# Mutating a minibinder against a DUF488 domain-containing protein

Our target is a DUF488 domain-containing protein.

Target sequence: MTVRTTYFGGLNSSFEPADGDAVFGVVRYPQDFVERITNRNIPAVAPPEELLNAYKTVQEAAGDNGEPNPAAIAWNSVDFERRYRQHLERAGPQEVIGELTDRARDRDIWLVCWEKDARWCHRRLLADAVVAQLEDVEIVHHPDPSTIPVDTGDDDPDTDDDPDATLTDFAGSEAGGA

Starting minibinder: MLIYTREDVAKMSIEELREYFRELSENGYSMEDEFTKAVMDELYDRMNEEQWDDFEETQMKKMPGYH

All structures and binding outcomes here are computed, and none has been checked by experiment.

## R6→E + E32→V + D53→I

We begin with R6→E + E32→V + D53→I in the binder, and predicted affinity is much lower. In the parent sequence, our best design so far, R6 on helix 1 forms a salt bridge with target D32, and loop residue E32 rests on target Y29. D53, on helix 4, hydrogen-bonds to target Y7 and pairs with target K116. The mutant cannot be placed reliably. Losing the charge pairs is a plausible cause, though we cannot separate the mutations.

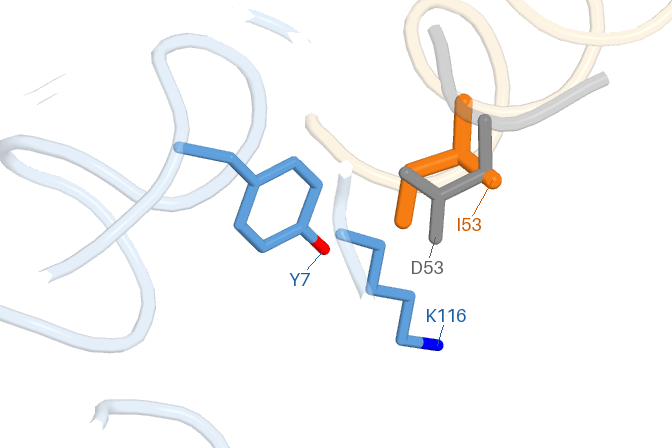
D53→I beside target Y7 and K116, with the old side chain gray, the new one orange and target residues blue. Only one of the repeated predictions is pictured each time, with dashes for its possible hydrogen bonds; some don't hold up in repeat predictions, and the text doesn't count them.

## M31→R + Y44→T + E49→R

The calculation strongly disfavors M31→R + Y44→T + E49→R. Consider what these residues do in the parent sequence. Loop residue M31 lies against target Q31 and W114, Y44 on helix 3 nestles among target F8, F33 and I37, and E49 on helix 4 hydrogen-bonds to target Y7, S13 and S14. No convincing complex emerges, perhaps because threonine is too small for that hydrophobic patch and arginine's side chain cannot accept hydrogen bonds.

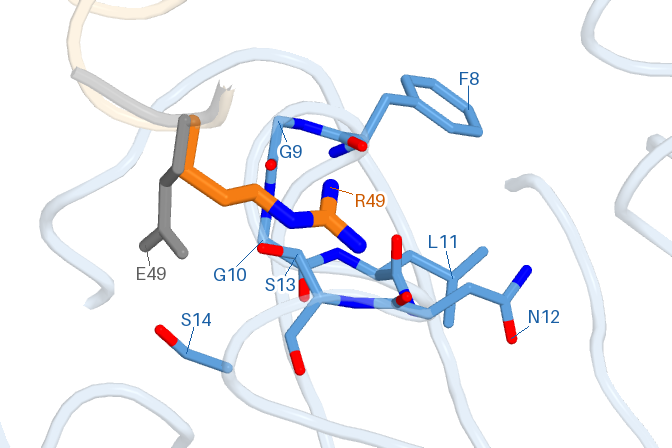
E49→R near target G10, S13 and S14, with the mutant laid onto the parent's pose.

## H67→Q

With H67→Q alone, predicted affinity is essentially unchanged. Histidine at the binder's C-terminus has no stable partner, whereas glutamine reaches target V27, L52 and W114. Meanwhile, binder D41 stops touching target F33. New contacts evidently need not add up to a gain, and we keep the starting sequence.

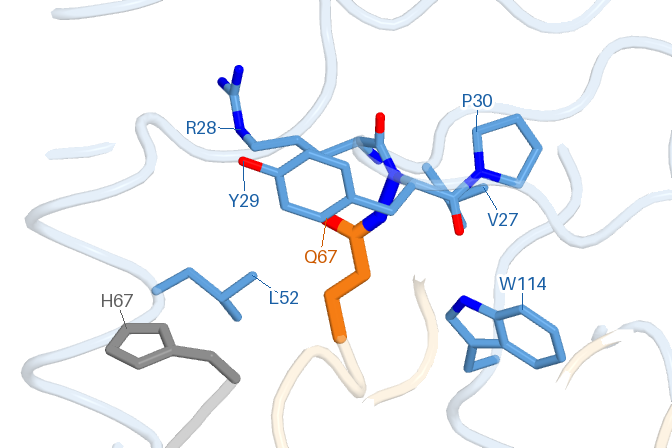
H67→Q with target V27, L52 and W114, the old binder laid onto the new pose.

## E49→Q + D53→I

E49→Q + D53→I is predicted to impair binding severely. Both mutations remove a carboxylate from helix 4, and the model finds no dependable binding mode. Glutamine may be a poorer partner for the hydroxyls of target Y7, S13 and S14, while isoleucine can neither hydrogen-bond to target Y7 nor pair with target K116.

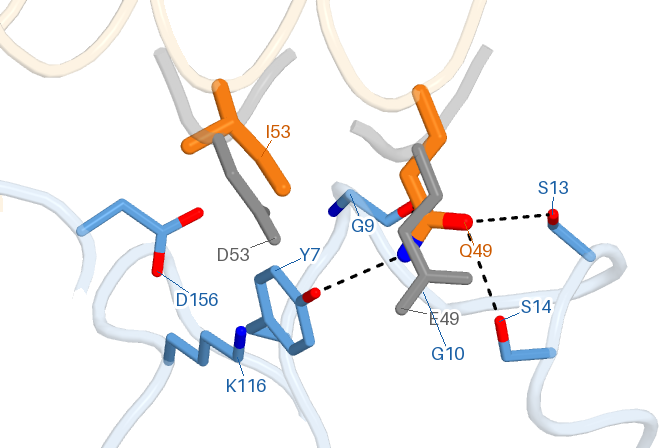
E49→Q + D53→I facing target Y7, S13, S14 and K116.

## D45→E + E56→Q

For D45→E + E56→Q, the predicted effect is positive. On helix 3, the longer E45 preserves the salt bridge to target R36. On helix 4, E56 only grazes target Y7, W114 and E115, but Q56 hydrogen-bonds to the backbone of target W114. An amide can donate a hydrogen bond, and it may also relieve repulsion from target E115. Elsewhere, binder Y66 gains a hydrogen bond to that glutamate, and binder D41 loses its packing against target F33. The mutations share the credit, and both enter the parent sequence.

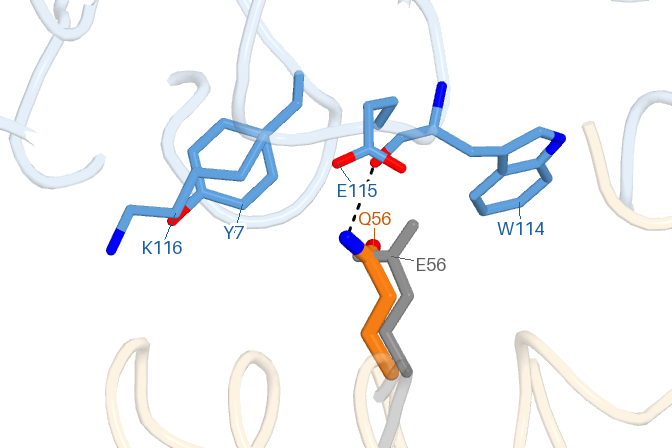
E56→Q among target Y7, W114, E115 and K116.

## M31→I + K61→E

M31→I + K61→E is computed to be unfavorable. Isoleucine keeps the backbone hydrogen bond to target Q31 but loses methionine's packing against target Q31 and W114. On helix 4, K61→E turns a salt bridge with target E115 into a meeting of like charges, and binder Y66 leaves that glutamate for target K56. Either mutation could account for the loss.

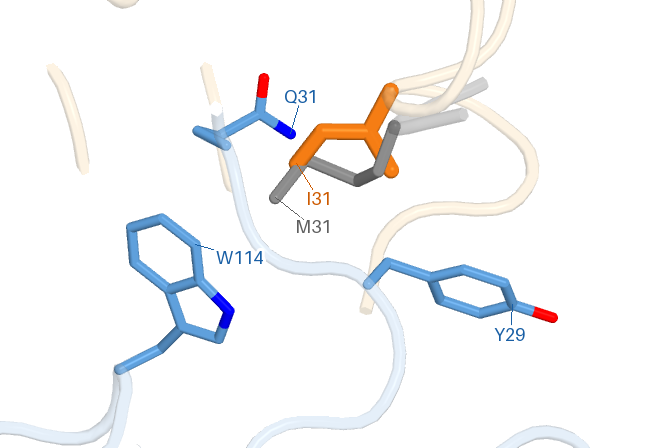
M31→I beside target Y29, Q31 and W114.

## M31→W

Next comes M31→W, and predicted affinity is higher. Tryptophan retains methionine's contacts with target Q31 and W114, while also lying against target Y29 and hydrogen-bonding to its backbone. The broad indole ring, with its NH donor, seems well matched to this surface. There is some rearrangement: binder M40 loses target W114, and binder Y66 trades its hydrogen bond to target E115 for contact with target K56. We carry W31 forward.

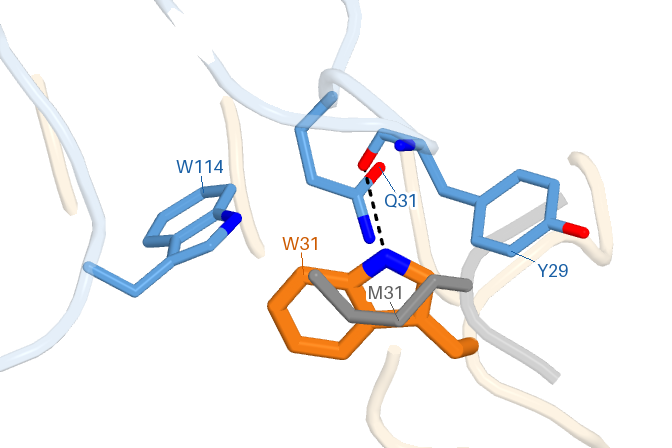
M31→W with target Y29, Q31 and W114.

## E49→S + H67→V

The predicted effect of E49→S + H67→V is negative. Serine still hydrogen-bonds to target S14, but the glutamate's links to target Y7, G10 and S13 disappear. At the tail, H67 touches target Y29 in the current parent sequence, while valine touches target W114. Serine's short reach is a likely explanation, although this pair does not isolate it.

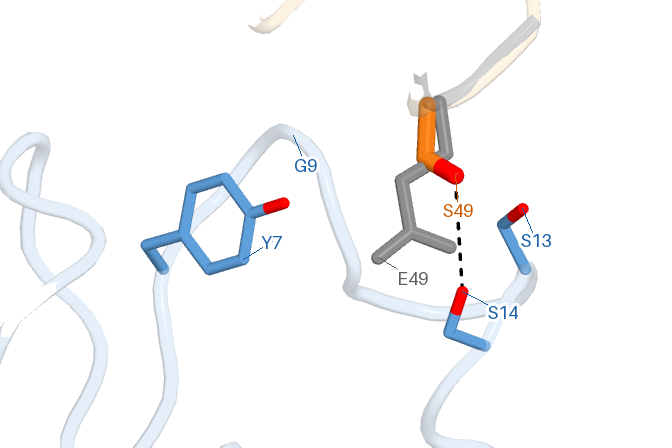
E49→S near target Y7, S13 and S14, the old binder laid onto the new pose.

## W31→Y + W52→V

Predicted affinity is far lower with W31→Y + W52→V. Tyrosine holds on to target Q31 but gives up target Y29 and W114. On helix 4, W52 spans target G9 and F33, whereas valine reaches only the glycine. Notice that binder Y44, though unchanged, also loses target F8 and I37. This suggests that shrinking these large rings disturbs packing beyond the mutated sites.

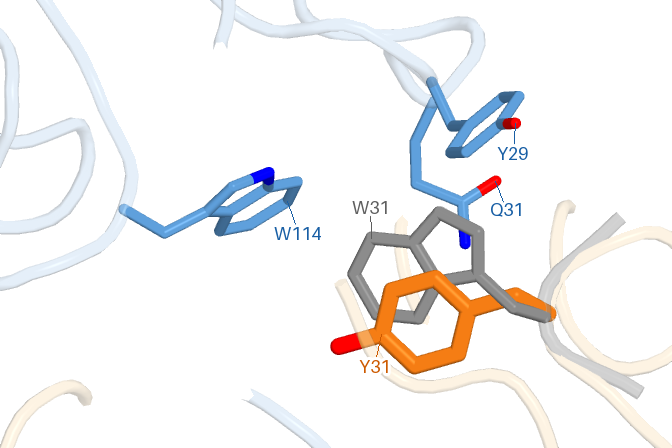
W31→Y alongside target Y29, Q31 and W114.

## Y44→A + Y66→S

Y44→A + Y66→S is strongly disfavored by the calculation. Alanine still touches target F33, but packing against target F8 and I37 is gone, along with the hydrogen bond to the target F8 backbone. In the tail, S66 hydrogen-bonds to target K56, where tyrosine makes a packing contact. The whole binder shifts, plausibly because a methyl group cannot fill the space Y44 leaves.

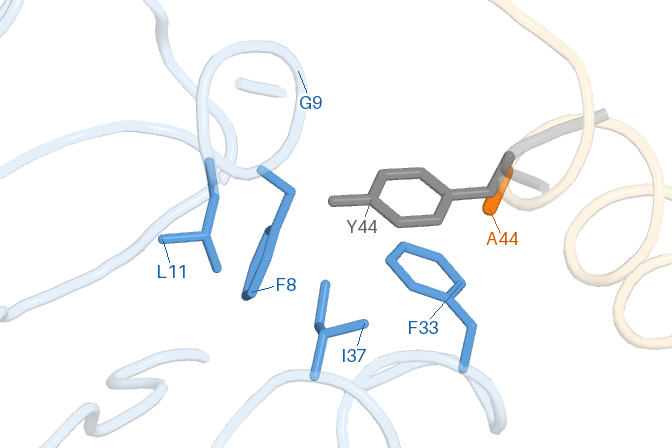
Y44→A among target F8, F33 and I37.

## E32→W + D53→A + H67→F

Together, E32→W + D53→A + H67→F are predicted to impair binding. W32 finds no lasting partner, forfeiting the contact with target Y29. A53 merely brushes target Y7, without the aspartate's hydrogen bond or its salt bridge to target K116, and binder E49 loses target S13. F67 keeps histidine's contact with target Y29 and adds target L52 and N53, plus a backbone hydrogen bond to target W114. Those gains at the tail apparently cannot cover the losses.

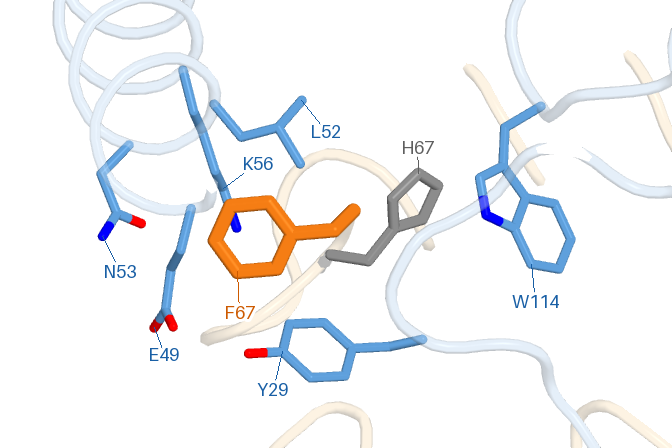
H67→F with target Y29, L52, N53 and W114.

## Y44→F

Y44→F, which removes just a hydroxyl, is computed to be unfavorable. Phenylalanine still sits against target F8, F33 and I37, but it cannot hydrogen-bond to the target F8 backbone. Because the packing survives and nothing else is mutated, we can reasonably infer that this hydrogen bond matters.

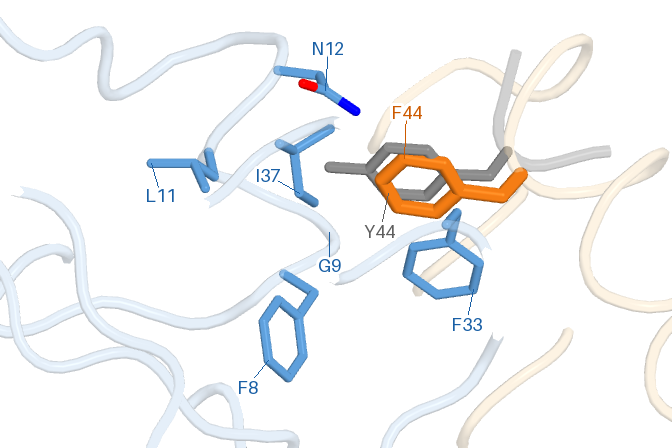
Y44→F beside target F8, F33 and I37.

## M40→L + E49→D + D53→S

M40→L + E49→D + D53→S has a large negative predicted effect. In the parent sequence, M40 on helix 3 touches target Q31; the mutant's placement is too uncertain for us to read new contacts. Aspartate keeps the charge at position 49 but may fall short of the target's hydroxyls, and S53 cannot form a salt bridge with target K116. Leucine's share is unknown.

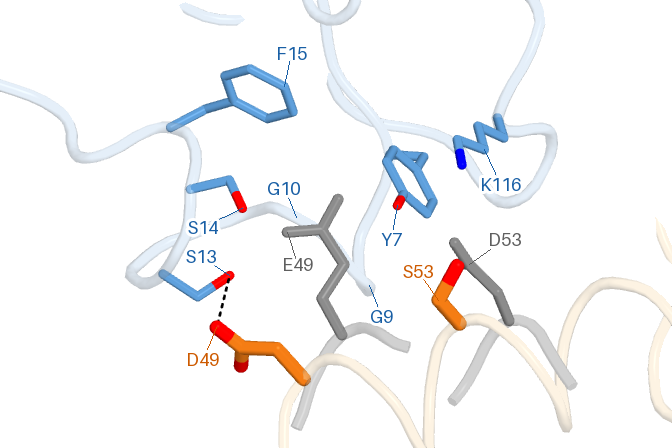
E49→D + D53→S opposite target Y7, S13, S14 and K116.

## E15→A + T36→V + H67→Q

The calculation favors E15→A + T36→V + H67→Q. Binder positions 15, on helix 2, and 36, on helix 3, make no persistent target contact before or after. The tail rearranges: residue 67 moves from target Y29 to target L52, and binder M63 gains a backbone hydrogen bond to target K56 as binder Y66 leaves it. Recall that H67→Q alone is neutral in the starting sequence, so the contacts do not clearly explain this gain. All three mutations join the parent sequence.

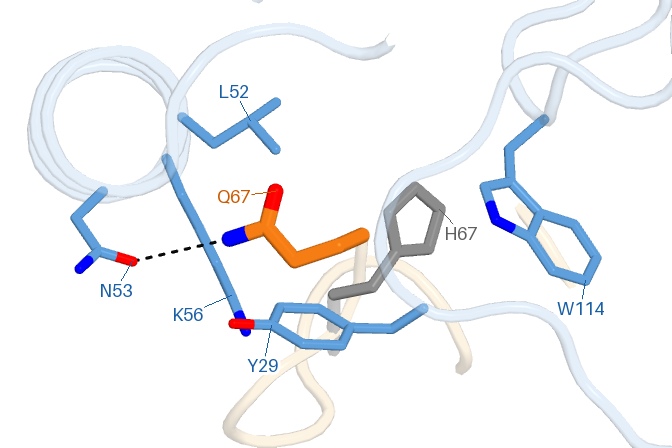
H67→Q near target Y29, L52 and K56.

## S13→T + W31→M

With S13→T + W31→M, predicted affinity is much lower. Binder position 13 lies in a loop and engages the target with neither side chain. Methionine at 31 keeps target Q31 and W114 but loses both the packing and the hydrogen bond with target Y29, which makes it the likelier cause.

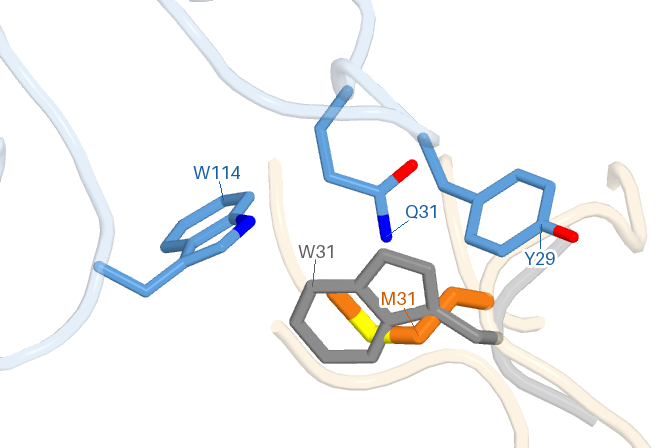
W31→M in the double mutant, with target Y29, Q31 and W114.

## W31→M

On its own, W31→M is computed to be strongly unfavorable, so the drop does not require S13→T. The contacts with target Y29 vanish again, and here so do the backbone hydrogen bond to target Q31 and binder K37's salt bridge with target D32. Binder M40 regains target W114, apparently without making up the difference.

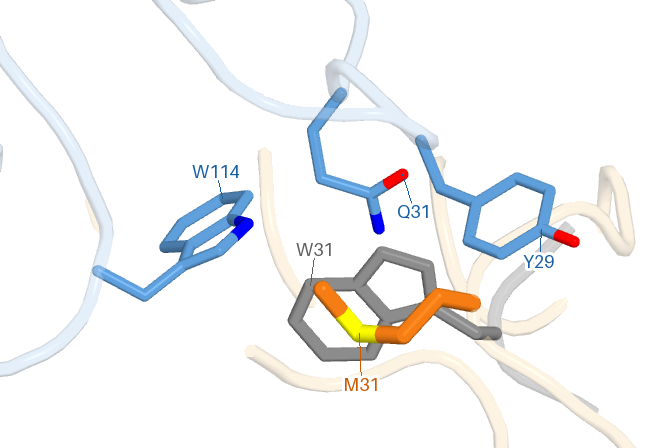
W31→M alone, with target Y29, Q31 and W114.

## Y44→L + D53→Q + E57→F

Y44→L + D53→Q + E57→F is predicted to impair binding greatly. No trustworthy pose results, so we reason from the parent sequence. Leucine lacks the hydroxyl that reaches the target F8 backbone, and glutamine lacks the charge that pairs with target K116. E57, on helix 4, touches target A178, and we cannot tell what phenylalanine does there.

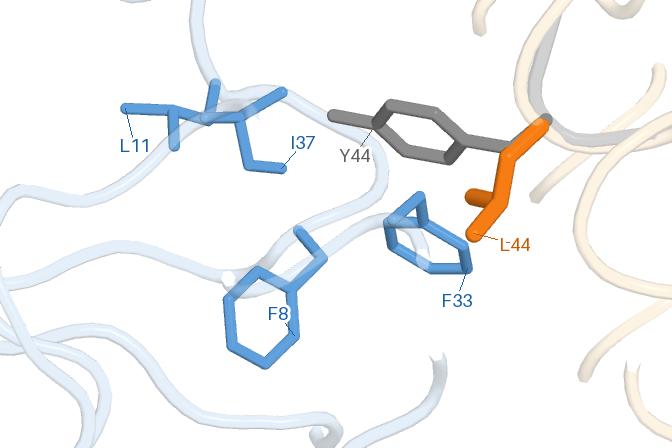
Y44→L near target F8, F33 and I37, with the mutant laid onto the parent's pose.

## What this target wants from a binder

The best design carries E15→A + M31→W + T36→V + D45→E + E56→Q + H67→Q, and its predicted affinity is far higher than that of the starting sequence.

Final sequence: MLIYTREDVAKMSIAELREYFRELSENGYSWEDEFVKAVMDELYERMNEEQWDDFQETQMKKMPGYQ

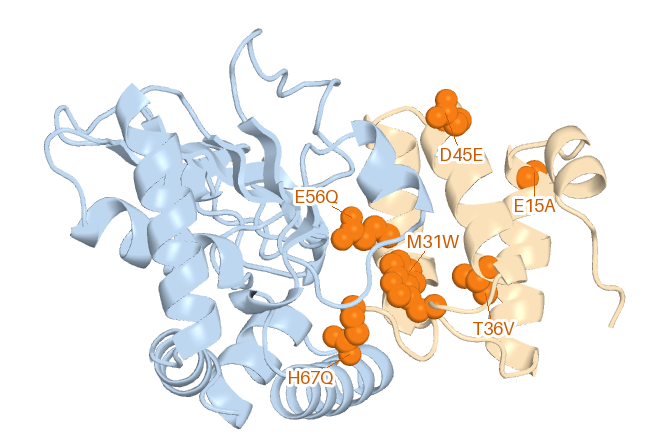
The final complex, with the target pale blue, the binder pale orange and side chains that differ from the start as orange spheres.

The predictions most clearly favor aromatic side chains that also donate a hydrogen bond. Binder W31 covers target Y29, Q31 and W114, binder Y44 fits against target F8, F33 and I37, and each bonds to the target's backbone. Single mutants support both choices.

The remaining evidence comes from combined mutations. It favors glutamate at binder position 49 for target Y7, S13 and S14, aspartate at 53 for target Y7 and K116, and a large ring at 52 over target G9 and F33. Near target E115, the preferred designs have a neutral amide at 56 and a lysine at 61, and they keep an acid at 45 facing target R36.

The calculations argue against shrinking the binder's aromatic anchors, shortening or neutralizing its acids at 49 and 53, and reversing charges in salt bridges. Extra contacts at the binder's tail are, on their own, an unreliable route to higher predicted affinity.